The target was the C-terminal nickel-binding domain protein of the bacterial NikR transcription factor family.

Target sequence: MSKRVGFVGIIIEDRKKAAHAVNEILSEHAEIIVARVGLPYRERGCSVITLIVDATTDELGALTGRLGALDGVTVKSGLTKQSPS

Starting antibody Fv, with VH and VL each numbered sequentially: VH: QVQLVESGGGVVRPGRSLRLSCAASGFTFSSYDMNWVRQAPGKGLEWVAYISKSSSYIYYRDSVKGRFTISRDDSKNTLYLQMNSLRTEDTAVYYCARTPEFYVRGRPFKVLLDVWGLGTTVTVSS VL: DIVMTQSPLSLSVTPGEPASISCRSSQSVVYYKIINLLDWYLQKPGHSPQLLIYLASNRASGVPDRFSGSGSGTEYTLKISRVEAEDVGVYYCMQSYEVPPTFGQGTKLEIK

Here is the predicted structure of the unmutated complex.
Amino acid sequence: MSKRVGFVGIIIEDRKKAAHAVNEILSEHAEIIVARVGLPYRERGCSVITLIVDATTDELGALTGRLGALDGVTVKSGLTKQSPS
Amino acid sequence: QVQLVESGGGVVRPGRSLRLSCAASGFTFSSYDMNWVRQAPGKGLEWVAYISKSSSYIYYRDSVKGRFTISRDDSKNTLYLQMNSLRTEDTAVYYCARTPEFYVRGRPFKVLLDVWGLGTTVTVSS
Amino acid sequence: DIVMTQSPLSLSVTPGEPASISCRSSQSVVYYKIINLLDWYLQKPGHSPQLLIYLASNRASGVPDRFSGSGSGTEYTLKISRVEAEDVGVYYCMQSYEVPPTFGQGTKLEIK
Repeated sequence: MSKRVGFVGIIIEDRKKAAHAVNEILSEHAEIIVARVGLPYRERGCSVITLIVDATTDELGALTGRLGALDGVTVKSGLTKQSPS
Repeated sequence: QVQLVESGGGVVRPGRSLRLSCAASGFTFSSYDMNWVRQAPGKGLEWVAYISKSSSYIYYRDSVKGRFTISRDDSKNTLYLQMNSLRTEDTAVYYCARTPEFYVRGRPFKVLLDVWGLGTTVTVSS
Repeated sequence: DIVMTQSPLSLSVTPGEPASISCRSSQSVVYYKIINLLDWYLQKPGHSPQLLIYLASNRASGVPDRFSGSGSGTEYTLKISRVEAEDVGVYYCMQSYEVPPTFGQGTKLEIK
């Protein structure tokens, strides 16, 4: 299966204290994570993590499935099509 | 509320020195990379210097290297810029700016400016 | 140093109409084939700059969805789908691909 460039958006509700668990999951999937930016969104009581990944659909699904199982965590993701050459 | 407040600007003659401070509040200062950015009157933005968390990596633009020193005191939540041998070209508003928690595989240098201070004015004139 | 060239340098827009600002780099600012190290900032009159878009296309927290960024390689675009009075100011692109990070010269947006 070929790897594709993708994006993952992670929203962490501050009240749920899930940040440590999110960071542990991201650490375990570090091989597919090429970049990440973490921005607090304090006026909405949450934090946003943006990832750029280089992953197969199975690898992305494993990551997003684990993140989405956490209480107070919302995940959106997508992979781009491979460019025609 | 996340805030950065600069101080220490003023009017000085060429060749003199100034020390700028940037007081940080509302976030864990020691966890963030920090920058100085300047803006000459009527001009655009110009990056000046960067210091990583723990002060492990420091970078300067070439025109200030050897004259300016960026430093931080994490116990005081304060960023500093020591400016020696000031020139008229250094006249600007100086902003401190925070880089968020930002990772790029294989790169120690990372600049993204998500929070900016209010600015402090430095005027170097004869 | 990587030179960032913005176009136009000034634009005047009727409220509710779209606006588009381009940014060209003198060399590619793409790292690892997929990471566009290009960001957009807005400086409103009398204020410090604020982050709008990071890594070419991601809106910073609190930025309205009428703002969007696109591009890759050496060509980048900031679009505002419907300009509002609060969007007045100077827009800057910045590359962080190499030291020193460099800004474009700025694009002043005004309301007609």

All structures and binding effects described here were computed, and none was measured.

The first candidate carried VH Arg105→Pro in CDR-H3, where the arginine hydrogen-bonded to the backbone of target Glu31 and Ile33, lay against Val34 and paired with its main chain. Predicted affinity fell sharply, and the starting design remained the parent. No reliable binding mode emerged, plausibly because proline has neither a backbone NH nor a side-chain donor.

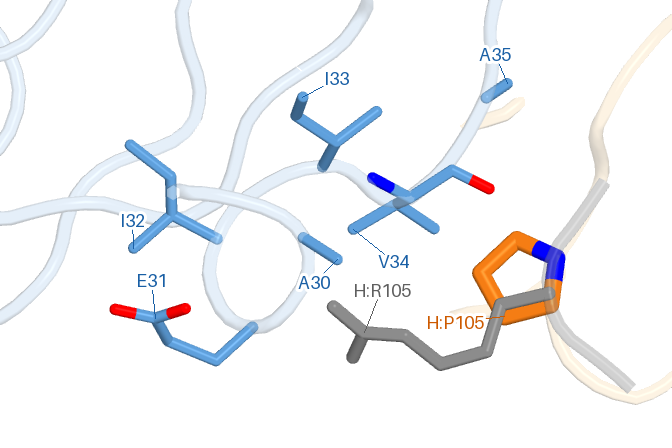
VH Arg105→Pro overlaid on the parent's pose, with the old side chain gray, the new one orange and target Ala30 to Ala35 blue. In every panel, a dashed line is a polar contact in that particular model; the text goes by what most predictions agree on, which may be fewer bonds.

VH Pro100→Gly/VH Asp114→Glu/VL Leu55→Ile altered two CDR-H3 residues resting on target Leu39 and a CDR-L2 residue grazing target Val37 and Ile52. The calculation strongly disfavored the set. Its pose was uncertain; glycine may have loosened the loop, but no replacement was tested alone.

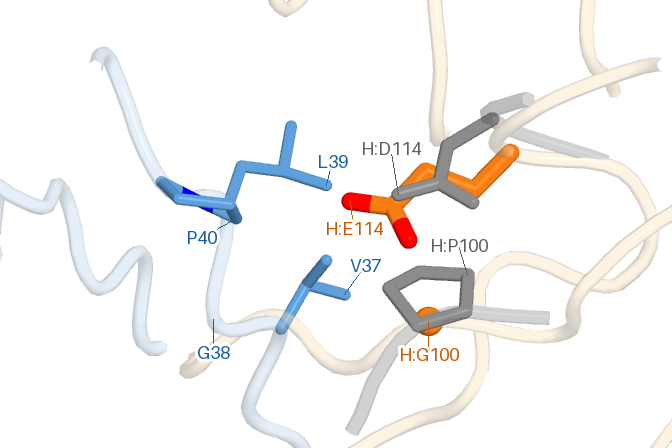
VH Pro100→Gly/VH Asp114→Glu overlaid on the parent's pose near target Val37 to Pro40.

VH Phe102→Tyr added a hydroxyl to a CDR-H3 ring lying against target Val37. Predicted affinity fell. The complex could not be modelled reliably, so a penalty for placing a polar group near valine was only a possible explanation.

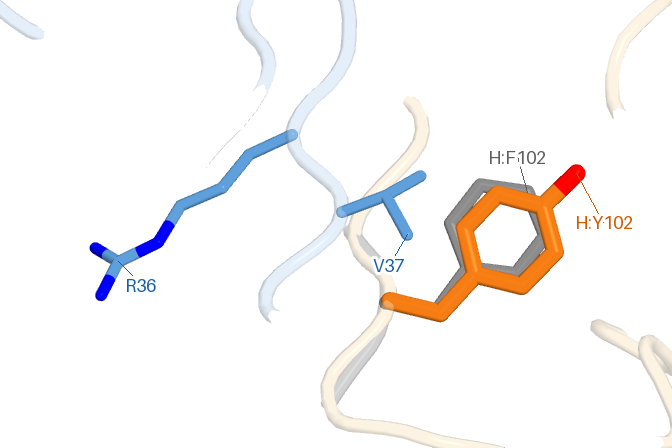
VH Phe102→Tyr beside target Arg36 and Val37.

In VH Glu101→Asp/VH Phe102→Leu, the same ring was replaced along with its neighbor, whose backbone bonded to that of target Gly38. Predicted affinity was essentially unchanged, and the parent was kept. Asp101 preserved the bond, Leu102 only brushed target Arg36 and Val37, and VH Tyr103 gained contact with target Ile33, perhaps offsetting the lost packing.

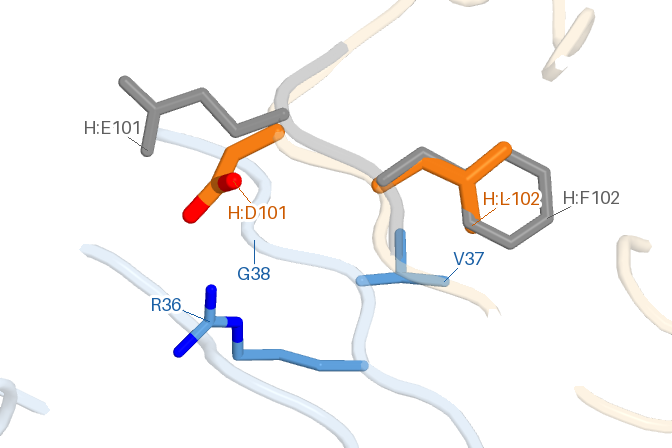
VH Glu101→Asp/VH Phe102→Leu beside target Arg36, Val37 and Gly38.

VL Tyr54→Phe changed a framework residue that contacted target Val37 and Leu39 and hydrogen-bonded to Thr50. This candidate was favored by the calculation and became the parent. The phenylalanine packed against all of these residues, suggesting that the hydroxyl's bond had not repaid the cost of shedding water in a largely nonpolar patch.

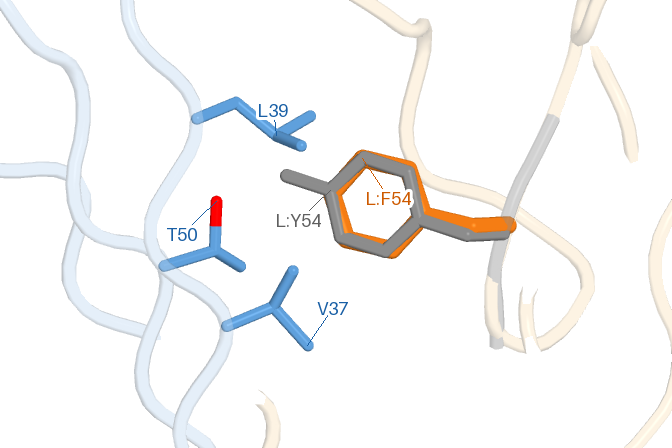
VL Tyr54→Phe beside target Val37, Leu39 and Thr50.

VH Arg105→Trp removed the arginine that, in this parent, bonded to the backbone of target Ala30, Glu31, Ile33 and Val34. A large fall in predicted affinity followed, with no dependable pose. The rigid indole probably could not reach backbone carbonyls as a flexible, positively charged side chain could.

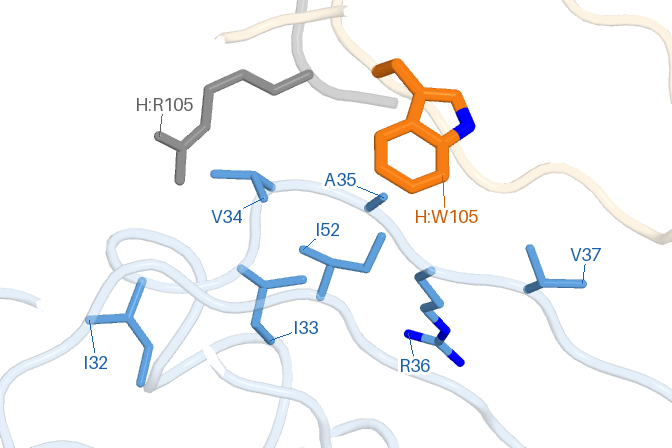
VH Arg105→Trp overlaid on the parent's pose near target Ile32 to Val37 and Ile52.

VH Phe102→Leu/VL Ile35→Ser/VL Leu55→Tyr involved the ring on target Val37, a CDR-L1 isoleucine against target Val34, Ala35 and Ile52, and the leucine skimming Val37 and Ile52. The combination was heavily disfavored by the calculation and could not be placed with confidence. Since Leu102 had been tolerated in another combination, suspicion fell on lost packing at Ser35 or crowding by Tyr55.

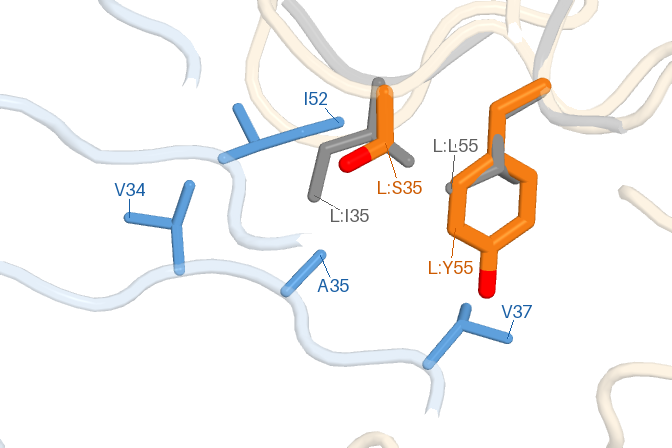
VL Ile35→Ser/VL Leu55→Tyr overlaid on the parent's pose near target Val34, Ala35, Val37 and Ile52.

VH Arg105→Lys/VL Ile35→Val exchanged the backbone-binding arginine and shortened the isoleucine on target Val34, Ala35 and Ile52. Predicted affinity rose, and both replacements were carried forward. Lys105 retained the interactions with target Glu31 and Val34 but not Ala30 or Ile33, Val35 kept the isoleucine's partners, and VH Tyr103 gained packing against target Ile33. These contacts did not clearly explain the gain, and neither replacement could be credited alone.

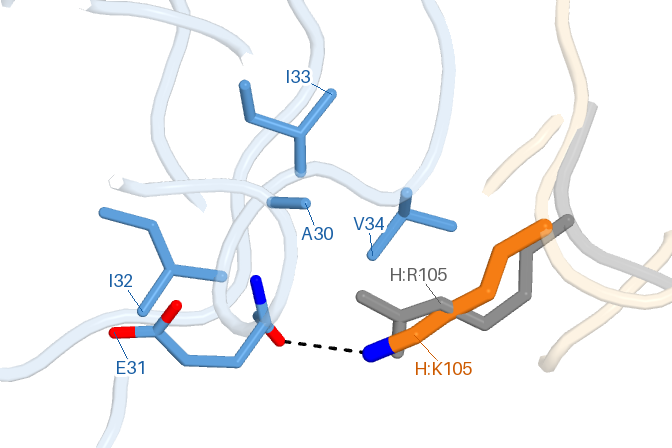
VH Arg105→Lys beside target Ala30 to Val34.

VH Leu112→Ile moved the branch point of a CDR-H3 side chain touching target Val37. Predicted affinity dropped steeply. Ile112 still reached that valine, while VL Val35 lost contact with target Val34. Branching nearer the backbone may have shifted the loops, although the contacts hardly accounted for so large an effect.

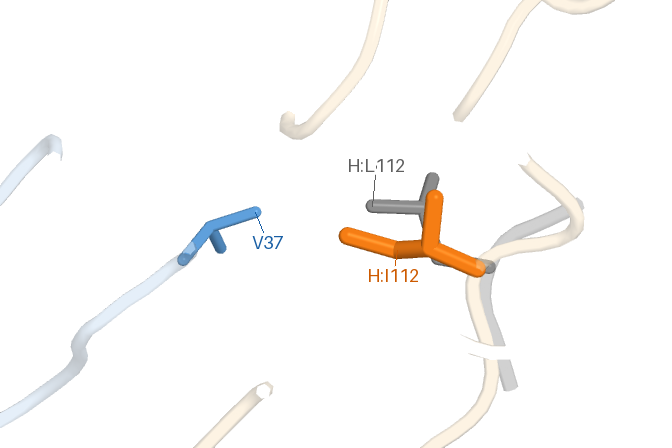
VH Leu112→Ile beside target Val37.

VH Glu101→Ala/VH Phe102→Gln/VH Asp114→Tyr replaced residues contacting target Gly38, Val37 and Leu39, respectively. The calculation disfavored this candidate by a wide margin. Those contacts all persisted and Tyr114 added target Pro40, leaving the result unexplained; the loss of negative charge or a polar glutamine against valine may have mattered.

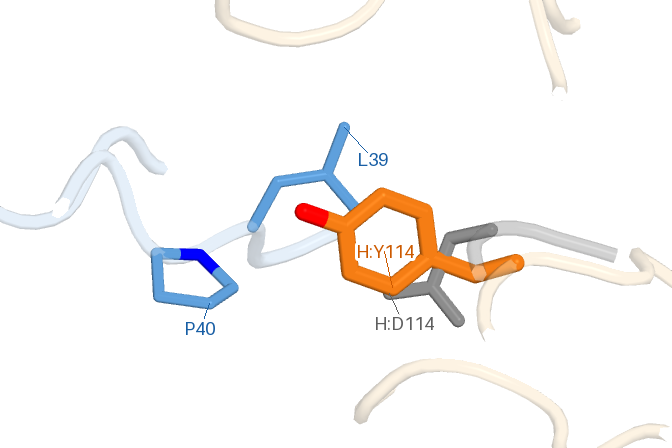
VH Asp114→Tyr beside target Leu39 and Pro40.

In VH Arg98→Lys/VH Pro100→Thr/VL Val35→Leu, the original arginine grazed target Pro40, the proline met Leu39, and the valine met Val34, Ala35 and Ile52. Predicted affinity fell. Lys98 had no stable target contact, while Thr100 kept Leu39 and bonded to the target Gly38 backbone. Neither VL Leu35 nor VL Ile34 now packed against target Val34, a loss that may have outweighed the new bond.

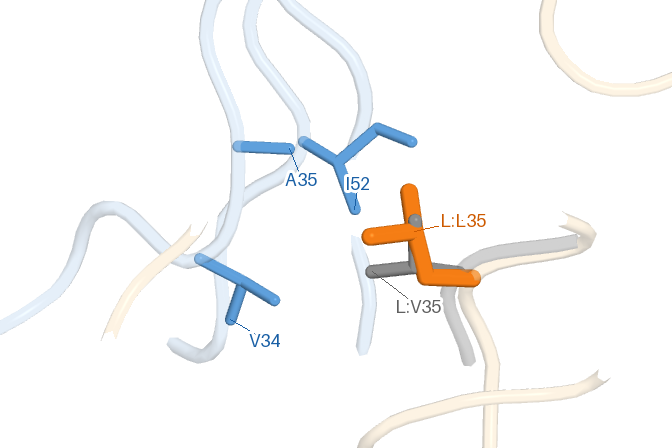
VL Val35→Leu beside target Val34, Ala35 and Ile52.

VH Gly26→Ala added a methyl group at a CDR-H1 position lacking any persistent target contact. The calculation was indifferent, and the parent stood. The alanine only brushed target Arg42, presumably too lightly to matter.

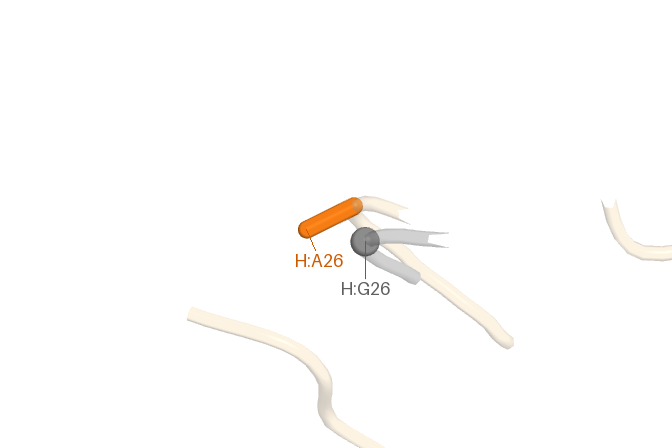
VH Gly26→Ala, with no target residue near enough to be drawn.

VH Asp114→Lys/VL Phe54→Gly reversed a charge beside target Leu39 and removed the ring covering target Val37, Leu39 and Thr50. Predicted affinity fell far below the parent's, and no trustworthy pose was found. A gap in the hydrophobic contact was a likely cause, though the charge reversal could also have contributed.

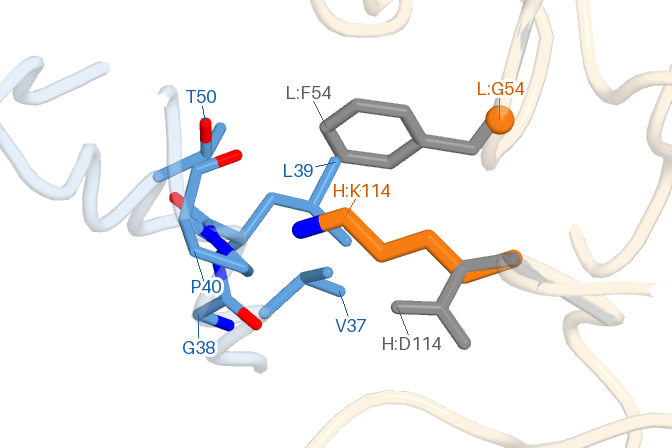
VH Asp114→Lys/VL Phe54→Gly overlaid on the parent's pose near target Val37 to Pro40 and Thr50.

VH Tyr103→Phe/VH Lys105→Val changed the tyrosine that lay against target Ile33 and Arg36 and paired with the latter's backbone, together with the lysine bonded to target Glu31 and Val34. The pair was strongly disfavored by the calculation, and its binding mode was unresolved. Loss of a flexible cationic donor at VH 105 would fit the proline and tryptophan results, but a role for the tyrosine hydroxyl was not excluded.

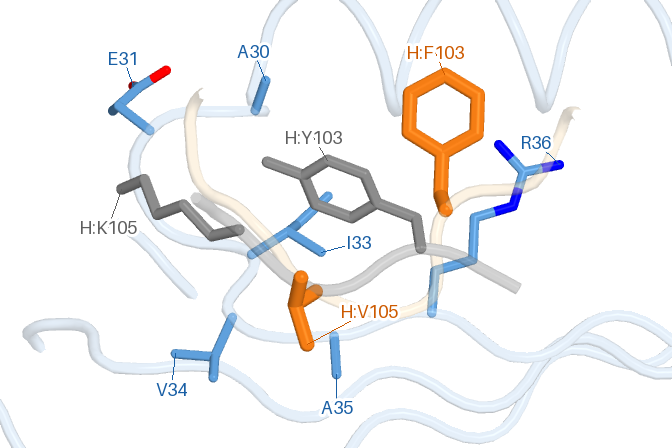
VH Tyr103→Phe/VH Lys105→Val beside target Ala30, Glu31 and Ile33 to Arg36.

VH Pro108→Asp/VL Lys33→Arg/VL Asn58→Tyr combined two positions without lasting target contacts and a CDR-L2 asparagine that just reached target Thr50. Predicted affinity rose, making this the parent. Tyr58 packed against target Phe7, Thr50 and Ile52, Arg33 skimmed target Pro84 and Ser85, and Asp108 stayed unengaged, while VL Val35 lost target Val34. The added aromatic packing was the most plausible reason, although it was not isolated.

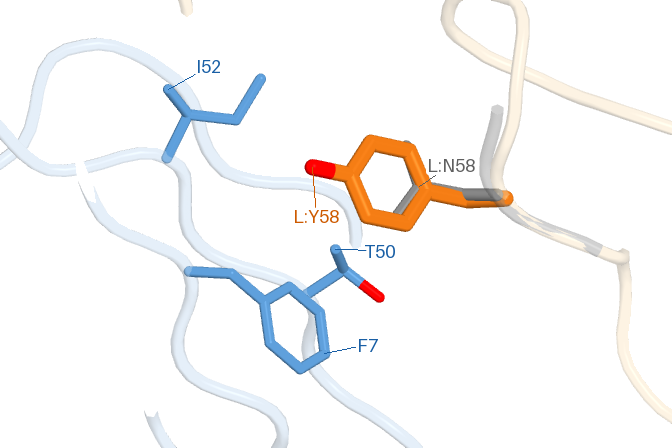
VL Asn58→Tyr beside target Phe7, Thr50 and Ile52.

VH Arg98→Lys/VH Lys110→Val/VL Ile34→Met replaced the arginine grazing target Pro40, a lysine with no regular target partner, and a CDR-L1 isoleucine on target Val5, Val34 and Ile52. The calculation favored the set, and it was adopted. Neither new VH residue held a target contact, whereas Met34 kept the isoleucine's partners and reached target Asp54. Its longer, flexible side chain may have fitted better, but indirect VH effects remained possible.

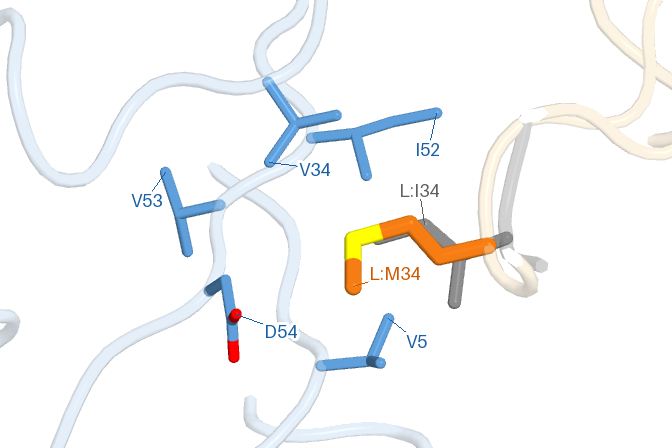
VL Ile34→Met beside target Val5, Val34 and Ile52 to Asp54.

This candidate was the best overall, with a confidently modelled interface and a predicted affinity far above that of the start.

Final sequence: VH: QVQLVESGGGVVRPGRSLRLSCAASGFTFSSYDMNWVRQAPGKGLEWVAYISKSSSYIYYRDSVKGRFTISRDDSKNTLYLQMNSLRTEDTAVYYCAKTPEFYVKGRDFVVLLDVWGLGTTVTVSS VL: DIVMTQSPLSLSVTPGEPASISCRSSQSVVYYRMVNLLDWYLQKPGHSPQLLIFLASYRASGVPDRFSGSGSGTEYTLKISRVEAEDVGVYYCMQSYEVPPTFGQGTKLEIK

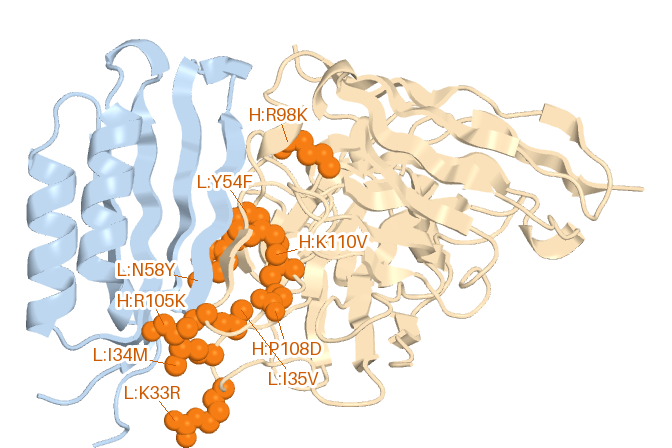
The whole final complex, with the target pale blue, the binder pale orange and side chains differing from the start as orange spheres.

Overall, the predictions favored a CDR-H3 whose backbone at VH 101, 103 and 105 paired with the target strand at Gly38, Arg36 and Val34. VH 105 suited a long, positively charged donor, lysine or arginine. In the final model, VH Tyr103 lay against target Arg36 and VH Glu101 formed a salt bridge with it, while hydrophobic VH Phe102 and Leu112 covered target Val37, and VH Pro100 and Asp114 met target Leu39. From VL, the favored designs presented largely nonpolar surface: aromatic Phe54 and Tyr58 around target Thr50, and Met34 and Val35 against target Ile52.

The predictions argued against proline or tryptophan at VH 105, tyrosine at VH 102 and isoleucine at VH 112. With less certainty, because these changes came only in combinations, they also argued against valine at VH 105, replacing VH Pro100 or Asp114, glycine at VL 54, and serine or leucine at VL 35.